# Side-chain replacements in a nanobody designed against ThiS

ThiS is a small bacterial sulfur carrier protein that takes part in thiamine biosynthesis.

Target sequence: MTIKVNGKDILIEKAVTVKELLEIQKVEMPDYVTVQINDEILDKGDFETLTVKEGDVVEFLYFMGGGAL

Starting nanobody (VHH) sequence: QVQLQESGGGLVQAGGSLRLSCATSTHTLSKYVMAWFRQAPGKEREFVAVLIVATGLSDYANSVKNRFTISRDNAKNTVYLQMNSLKPEDTAVYYCAAKRTIRGIGLPEGYDNWGQGTQVTVSS

A model of the two together, with the target as the first chain:
């Protein structure tokens, strides 16, 4: 299936949770990430249970202590 | 559309503190990105601080980092900006803003909902 992550098309072999997607994207400190799917900001409690679907538009913002936006 | 109203501005001596409040009309504040911007005379509106309410994550302009803190009151649908160690350069009208997405959260053009502003004046 194909999803879009931060504007780039990503091919994944099966449905994954948001937590698993962050692992695939090599996010080292997921406590510092905000995830948005199809223009809706996702609560942290849903990371382990919500699965991405074909054609989902995923955006995430990672606060690495830089202060720049 | 969410309605926003700032309060808490005023005159303060350099080194002093103020707390700004942004009262919101929504009971679903967790759906919003909340931010503070400021505008000094003759300058463009600039980013100060942002809070992603759903995650509790925040970020700051470098010029205010470690001096300002954005927060919320879970019971009052209100966002705050605690401003410590104030400098004359912090003199501006401070605006509360809100949006529902994370795109362009540091840019004024990304925000659809604004308060009227509250004046902060820091004397030397």
């Amino acid at each position: 299936m194909t999803i879009k992550v931060n504007g780039k098309d990503i091919l994944i072999e099966k449905a994954v949770t948001v937590k698993e997607l962050l692992e695939i994207q090599k996010v080292e400190m997921p406590d510092y990430v905000t995830v948005q799917i199809n223009d809706e900001i996702l609560d942290k409690g849903d990371f382990e249970t919500l699965t991405v679907k074909e054609g989902d538009v995923v955006e995430f913002l990672y606060f690495m202590g830089g202060g720049a936006l | 559309q969410v309605q926003l109203q700032e309060s808490g501005g005023g005159l303060v001596q350099a080194g002093g503190s103020l707390r700004l409040s942004c009262a919101t009309s929504t009971h679903t504040l967790s759906k919003y990105v909340m931010a503070w911007f400021r505008q000094a005379p003759g300058k463009e509106r600039e980013f100060v601080a942002v809070l992603i309410v759903a995650t509790g994550l925040s970020d700051y302009a470098n010029s205010v980092k470690n001096r300002f803190t954005i927060s919320r009151d879970n019971a009052k649908n209100t966002v705050y900006l605690q401003m410590n160690s104030l400098k004359p350069e912090d003199t501006a009208v401070y605006y509360c803003a809100a949006k529902r997405t994370i795109r362009g959260i540091g840019l004024p053009e990304g925000y659809d909902n604004w308060g009227q502003g509250t004046q902060v004046t820091v004397s030397s």

The site on ThiS comprised the strand residues Thr34, Gln36, Glu59 and Leu61, neighbouring loops, the helical Lys44, and the C-terminal tail from Tyr62 onward. Both chains are numbered sequentially, without an antibody numbering scheme. All structures and outcomes were computed, so every statement about binding is a prediction and not a measurement.

Each trial changed the nanobody and was compared with the current lead, the best design up to that point.

## The hydrophobic patch around Phe63

Trial 1 combined Ile52Phe + Leu57Pro + Ile105Leu. In CDR2, Ile52 had rested on the target's Thr34 and Phe63, and Leu57 on Tyr32, Val33 and Phe63. In CDR3, Ile105 had met Leu61 and Phe63. The combination was predicted to be damaging, and no reliable binding arrangement emerged. Altering several neighbours of Phe63 at once may have spoiled the fit, but no single replacement could be blamed.

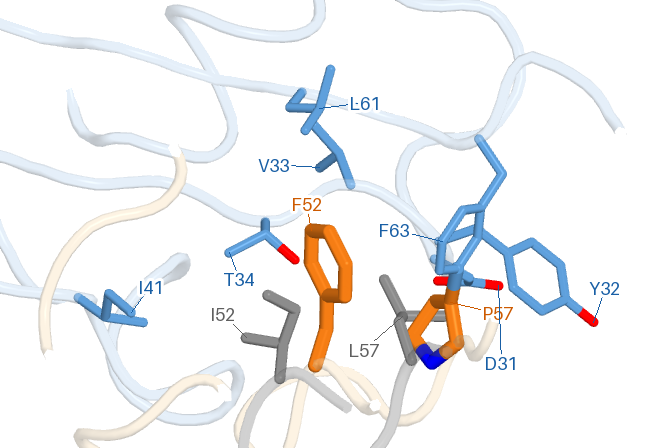
Leu57Pro and Ile52Phe near the target's Tyr32, Thr34 and Phe63, with old side chains in gray, new ones in orange and target residues in blue. Throughout, dashed lines are the polar contacts of just the one model drawn; a bond that most other predictions lack is treated as absent in the text.

Trial 2 made Ile52Val alone, shortening the side chain that lay against the target's Thr34 and Phe63. This was predicted to be advantageous, and the variant became the current lead. Val52 kept those contacts and added Ile41. The binder's Asp59 and Tyr60 gained hydrogen bonds to the backbone of target Gly66 and Gly67, respectively. A smaller branched side chain may have let CDR2 settle closer.

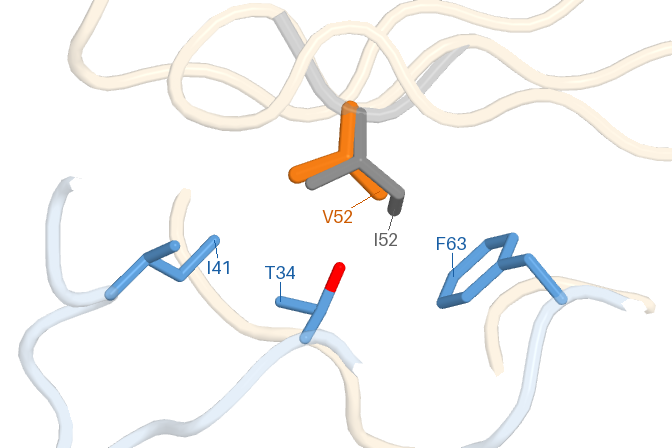
Ile52Val beside the target's Thr34, Ile41 and Phe63.

## CDR3 along the strands and tail

Trial 3 paired Thr101Ser + Gly106Trp. Thr101 had leaned on the target's Gln36, while Gly106 had only grazed Leu69. The pair was predicted to be damaging. Trp106 reached Leu61, but Ser101 made only faint contact, and the binder's Phe47 and Asp59 lost their hold on the tail. The large ring may have displaced the tail, although its effect was not separated from that of serine.

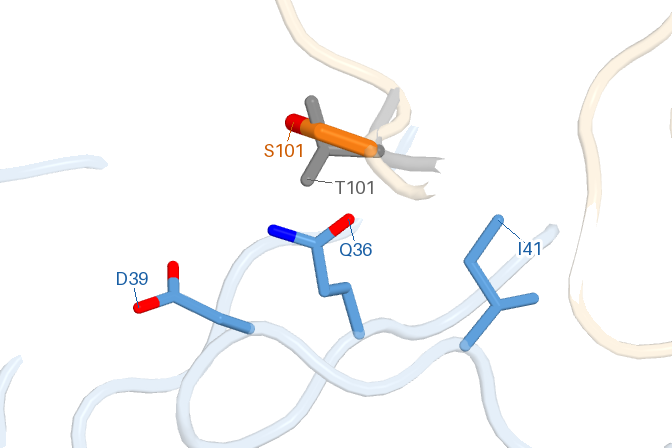
Thr101Ser near the target's Gln36, Asp39 and Ile41.

In trial 4, Gly106Tyr placed a ring where glycine had brushed the target's Leu69. The prediction marked it as damaging. Tyr106 lay against Leu69, but the binder's Phe47 and Asp59 lost that residue, and its Tyr60 lost the backbone bond to Gly67. In this setting, the new contact apparently came at the expense of existing ones.

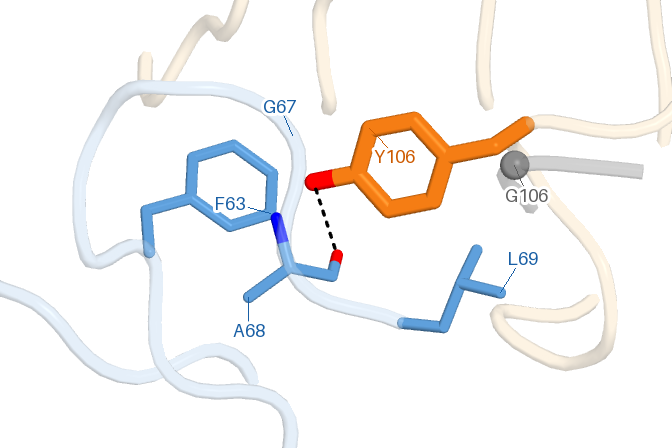
Gly106Tyr with the target's Phe63, Gly67, Ala68 and Leu69.

Trial 5 tested Ile102Met. Ile102 had sat among the target's Gln36, Ile41, Glu59 and Phe60, with its backbone hydrogen-bonded to Gln36. Methionine was predicted to be severely damaging, and the nanobody could no longer be placed with confidence. Hydrophobicity alone was evidently insufficient, perhaps because a flexible, unbranched chain offered a less definite shape.

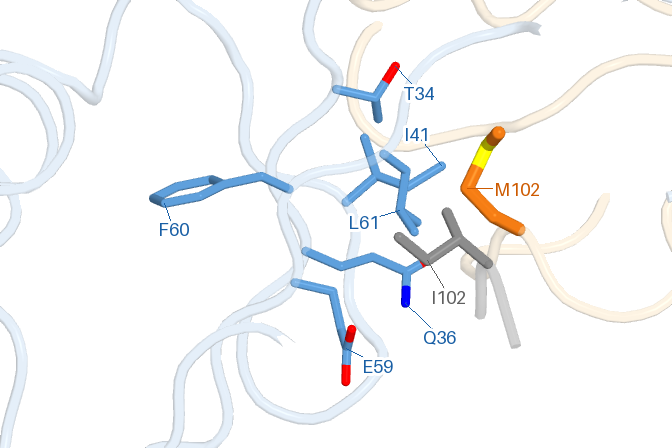
Ile102Met among the target's Gln36, Ile41, Glu59 and Phe60.

## The rim and the CDR2 face

Trial 6 combined Val53Leu + Arg100Lys. Val53, in CDR2, had no persistent target contact, and Arg100, in CDR3, only skirted the target's Gln36, Asp39 and Ile41. Together they were predicted to be advantageous, and both were carried forward. The new residues were just as peripheral as the old, so the contacts did not explain the gain.

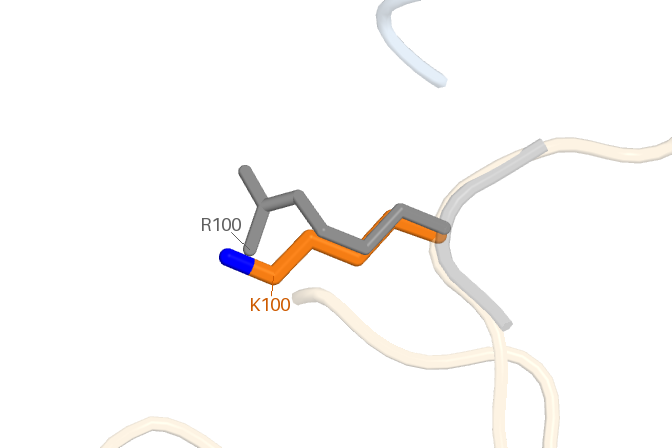
Arg100Lys, with no target residue close enough to be drawn.

Trial 7 introduced Val52Pro + Ser58Gly + Asp59Ser into CDR2. Val52 had contacted the target's Phe63, Ser58 had lightly touched Phe63 and Gly65, and Asp59 had hydrogen-bonded to the backbone of Gly65 and Gly66. The set was predicted to be highly damaging and gave no dependable complex. Proline and glycine could have distorted CDR2, and serine may have been too short to hold the tail.

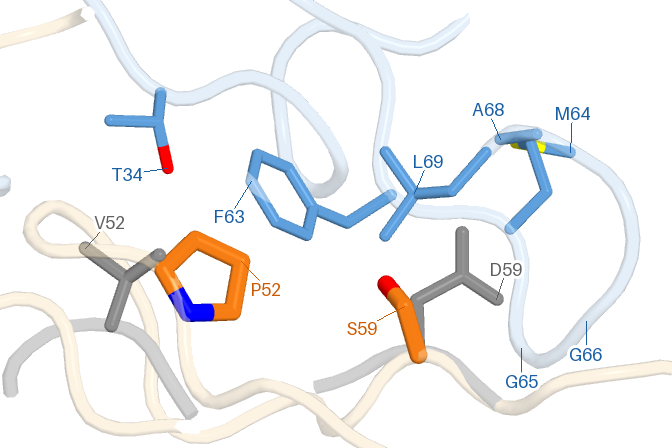
Asp59Ser and Val52Pro, laid onto the earlier design's pose, near the target's Phe63, Gly65 and Gly66.

Trial 8 made Thr55Ala, at a CDR2 residue that had hydrogen-bonded to the target's Thr34 and lain against Lys44. This single change was predicted to be severely damaging, leaving the binding mode unresolved. Alanine has no hydroxyl and less bulk, which suggested that this edge needed a side chain able to reach polar partners.

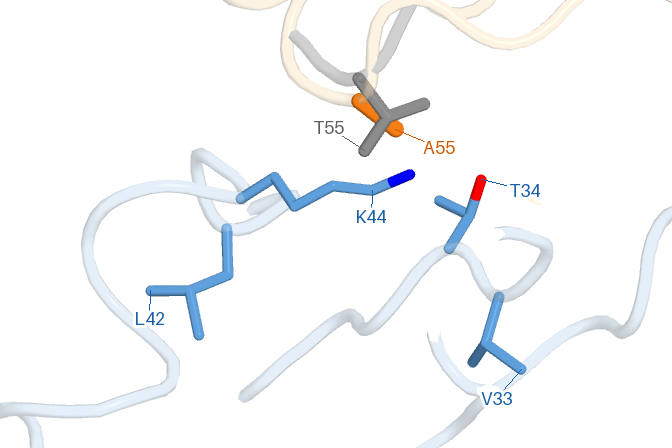
Thr55Ala near the target's Thr34 and Lys44.

## CDR3 from Asp39 to Met64

Trial 9 repeated Gly106Tyr, now in the lead carrying Leu53 and Lys100, where the glycine still just reached the target's Leu69. The replacement was again predicted to be damaging. Tyr106 merely skimmed Phe63, and although the binder's Asp59 gained contact with Phe63, its Ile102 lost Thr34. The ring seemed to add bulk without finding a firm partner.

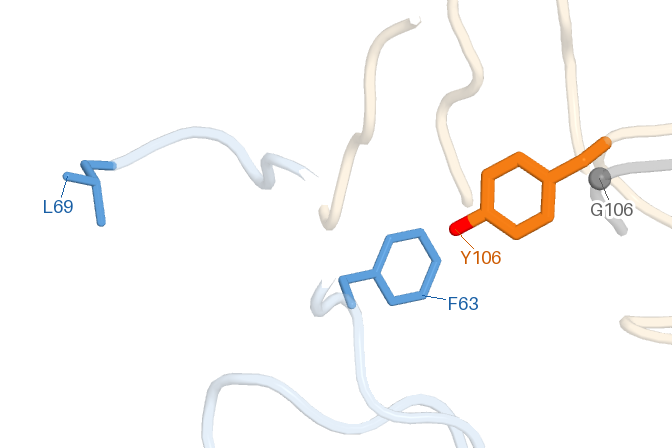
Gly106Tyr with the target's Phe63 and Leu69.

In trial 10, Thr101Arg put a positive charge at the position that had rested on the target's Gln36. The modelled effect was damaging. Arg101 formed a salt bridge with the target's Asp39, but the binder's Arg103 lost its own bridge to that residue, and Ile102 lost Thr34. The charge pair had probably just been transferred, at some cost to packing.

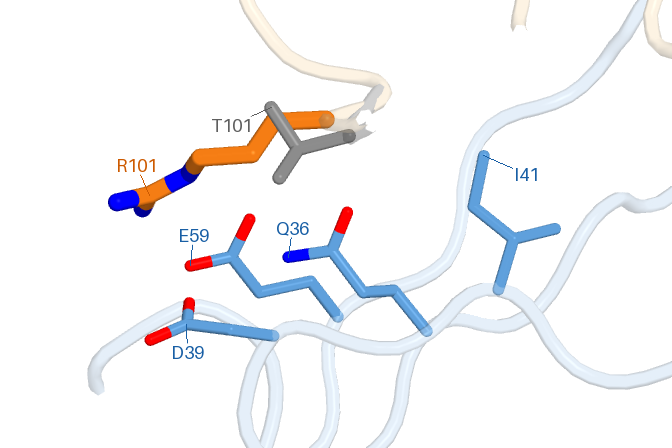
Thr101Arg near the target's Gln36, Asp39, Ile41 and Glu59.

Trial 11 combined Ile102Phe + Gly106Tyr + Gly110Ser. Ile102 had contacted the target's Thr34, Gln36, Ile41, Glu59 and Phe60, Gly106 had grazed Leu69, and Gly110 had no lasting contact. The combination was predicted to be advantageous, and all three replacements entered the current lead.

Phe102 kept the backbone bond to Gln36 and lay against Thr34, Leu61, Tyr62 and Phe63. Tyr106 contacted Met64 and hydrogen-bonded to its backbone, while Ser110 stayed clear of the target. The binder's Thr55 exchanged its bond to Thr34 for a backbone bond to Lys44. The phenyl ring may have shifted the interface enough to give Tyr106 a partner, though this trial could not apportion the credit.

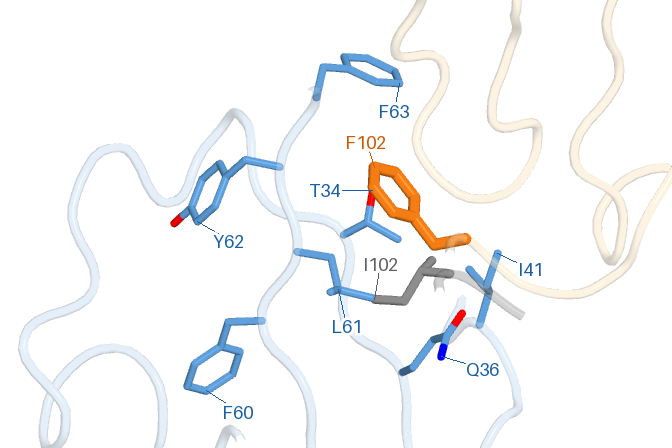
Ile102Phe among the target's Thr34, Gln36, Leu61, Tyr62 and Phe63.

## Position 102 and the flanking contacts

Trial 12 made Phe102Ser, exchanging the ring that lay against the target's Thr34, Leu61, Tyr62 and Phe63 for a small polar group. Serine was predicted to be very damaging, and no credible complex was obtained. It could in principle still make the backbone bond to Gln36, so the loss of nonpolar packing was the likelier cause.

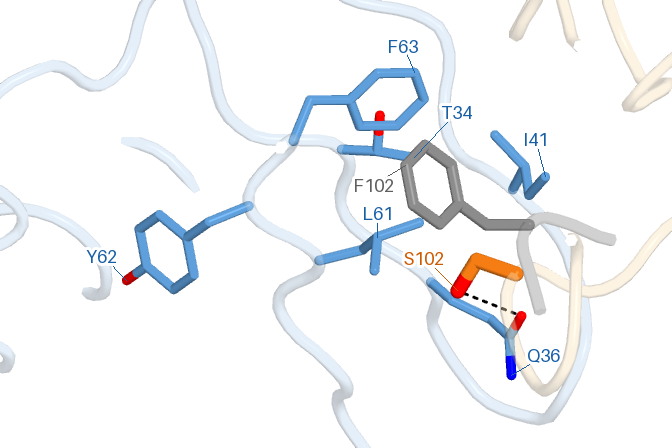
Phe102Ser near the target's Thr34, Leu61, Tyr62 and Phe63.

Trial 13 paired Thr55Glu + Asp59Ile. The backbone of Thr55 had bonded to the target's Lys44, while Asp59 had touched Phe63 and hydrogen-bonded to the Gly67 backbone. The pair was predicted to be strongly damaging, with no trustworthy placement of the nanobody. An isoleucine side chain cannot accept a hydrogen bond from the tail, and glutamate may have fitted poorly despite the nearby lysine. Either could have been responsible.

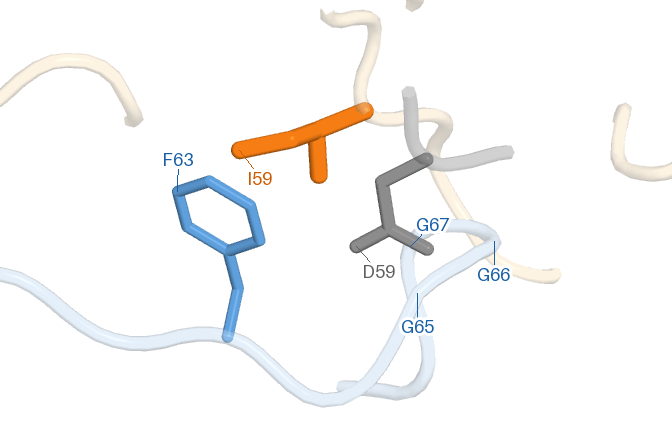
Asp59Ile beside the target's Phe63, Gly65, Gly66 and Gly67.

Trial 14 applied Leu57Gly + Asp59Tyr + Phe102Gly. All three original residues had contacted the target's Phe63. Leu57 had also met Tyr32, Asp59 the Gly67 backbone, and Phe102 the surface from Thr34 to Tyr62. The predicted result was severely damaging, and the complex was left undefined. The glycines removed much of the nonpolar surface around Phe63, a plausible cause, although the tyrosine may also have interfered.

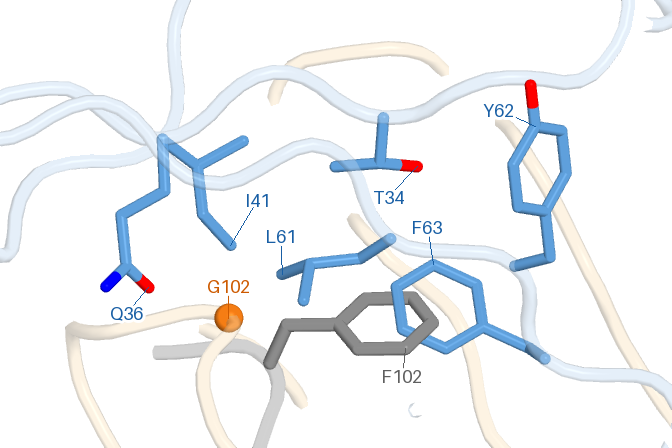
Phe102Gly near the target's Thr34, Leu61, Tyr62 and Phe63.

Trial 15 made Phe102Ile, restoring the original residue where the ring had met the target's Thr34, Leu61, Tyr62 and Phe63. The reversal was predicted to be damaging. Ile102 returned to its earlier neighbours, including Ile41, Glu59 and Phe60. The binder's Thr55 regained Thr34 but lost its bond to Lys44, Val50 lost Phe63, and Tyr106 lost its bond to Met64. This isolated a contribution from Phe102 and suggested that the ring also helped position other contacts.

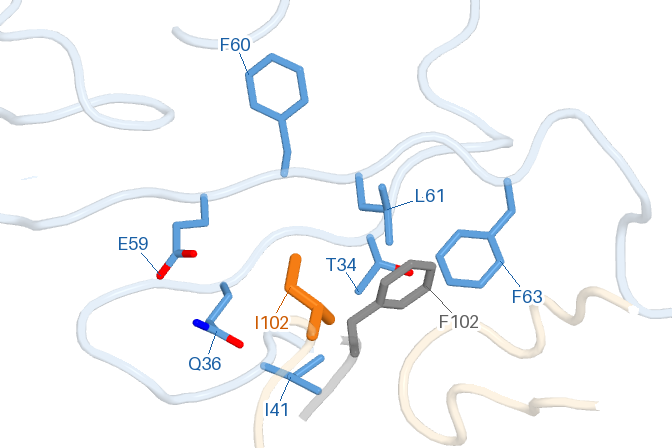
Phe102Ile among the target's Thr34, Ile41, Glu59, Phe60, Leu61 and Phe63.

Trial 16 tested Thr55Asn, at the residue then linked through its backbone to the target's Lys44. Asparagine was predicted to be advantageous and was adopted into the current lead. Asn55 hydrogen-bonded to Thr34 while resting against Lys44. Its amide, reaching further than the threonine hydroxyl, probably spanned these residues more easily, consistent with the poor result for alanine.

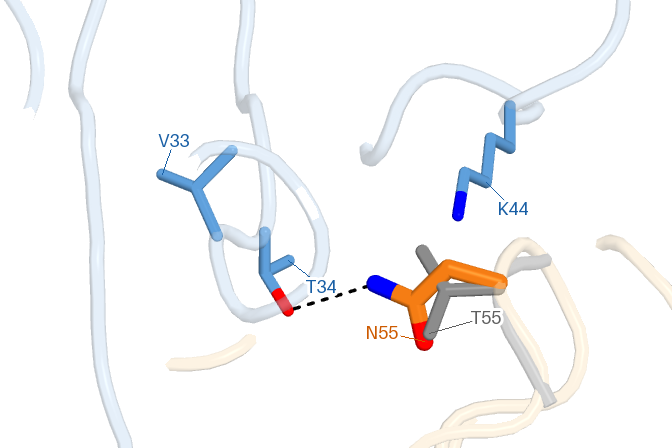
Thr55Asn with the target's Val33, Thr34 and Lys44.

Trial 17 combined Ser30Pro + Phe102Asn + Tyr106Phe. Ser30, in CDR1, had been in marginal contact with the target's Asp43. Phe102 had occupied its patch beside Leu61 and Phe63, and Tyr106 had bonded to the Met64 backbone and touched Gly67. The set was predicted to be highly damaging and yielded no convincing bound structure. A polar residue at 102 was a likely cause, given the serine result, but the proline and the missing tyrosine hydroxyl were not tested separately.

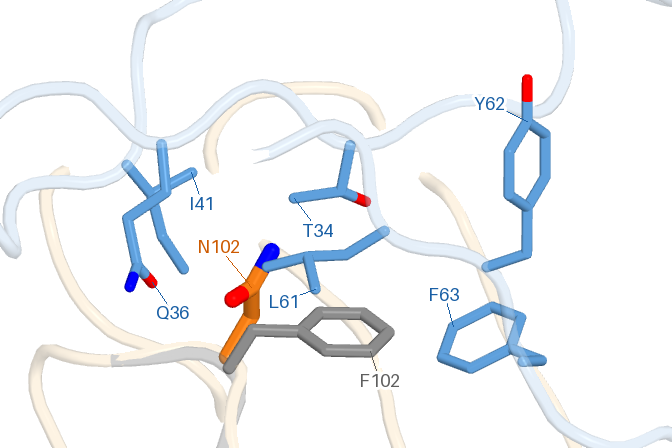
Phe102Asn, laid onto the earlier design's pose, near the target's Thr34, Leu61, Tyr62 and Phe63.

Trial 18 repeated Phe102Ile in the lead carrying Asn55, where the ring still contacted the target's Thr34, Leu61, Tyr62 and Phe63. This time the replacement was predicted to be severely damaging. Ile102 kept the bond to Gln36 and touched Thr34, Ile41 and Leu61, but reached neither Tyr62 nor Phe63. The binder's Val50 also lost Phe63, and Val52 lost Ile41. The surrounding packing again appeared to depend on the ring.

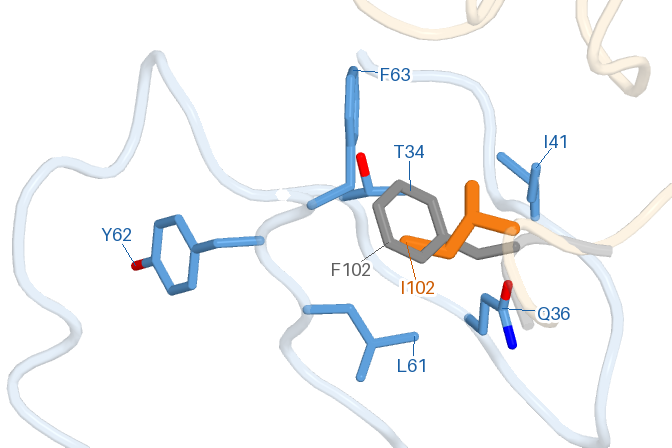
Phe102Ile with the target's Thr34, Gln36, Ile41, Leu61, Tyr62 and Phe63.

## The assembled interface

The best design overall came from trial 16 and carried Ile52Val + Val53Leu + Thr55Asn + Arg100Lys + Ile102Phe + Gly106Tyr + Gly110Ser. It was predicted to be far better than the start, and its interface was modelled with confidence.

Final sequence: QVQLQESGGGLVQAGGSLRLSCATSTHTLSKYVMAWFRQAPGKEREFVAVLVLANGLSDYANSVKNRFTISRDNAKNTVYLQMNSLKPEDTAVYYCAAKKTFRGIYLPESYDNWGQGTQVTVSS

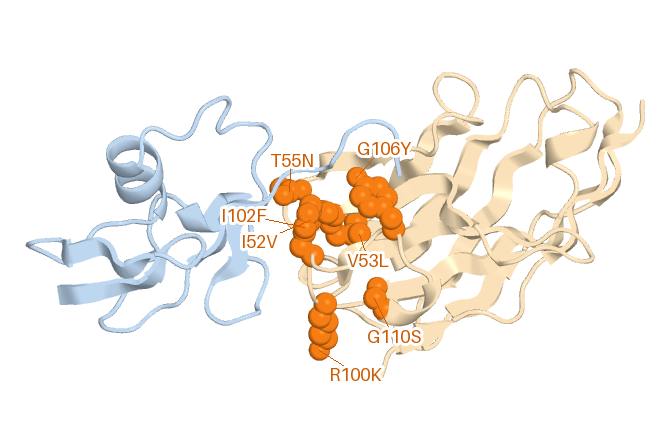
The whole final complex, with the target in pale blue, the binder in pale orange and side chains that differ from the start as orange spheres.

## What ThiS asks of a binder

The predictions favored a nonpolar cluster around the target's Phe63, supplied by the binder's Val50, Val52, Leu57, Phe102 and Ile105. Position 102 was best served by phenylalanine, which covered Leu61, Tyr62 and Phe63 while its backbone bonded to Gln36. At position 52, compact valine was preferred to isoleucine.

At the edges, the predictions favored polar side chains of suitable reach: Asn55 for the target's Thr34 and Lys44, and Asp59 for the glycine-rich tail, which the framework residues Phe47 and Asn62 also contacted. Tyr106 bonded to the Met64 backbone, but it was part of a gain only alongside Phe102 and Ser110.

The predictions disfavored small, polar or flexible residues at 102, alanine at 55, a ring at 106 without those accompanying changes, and an arginine at 101 competing for the target's Asp39. Variants that replaced Leu57 or Asp59, or introduced proline, also fared poorly, though always in combination with other replacements.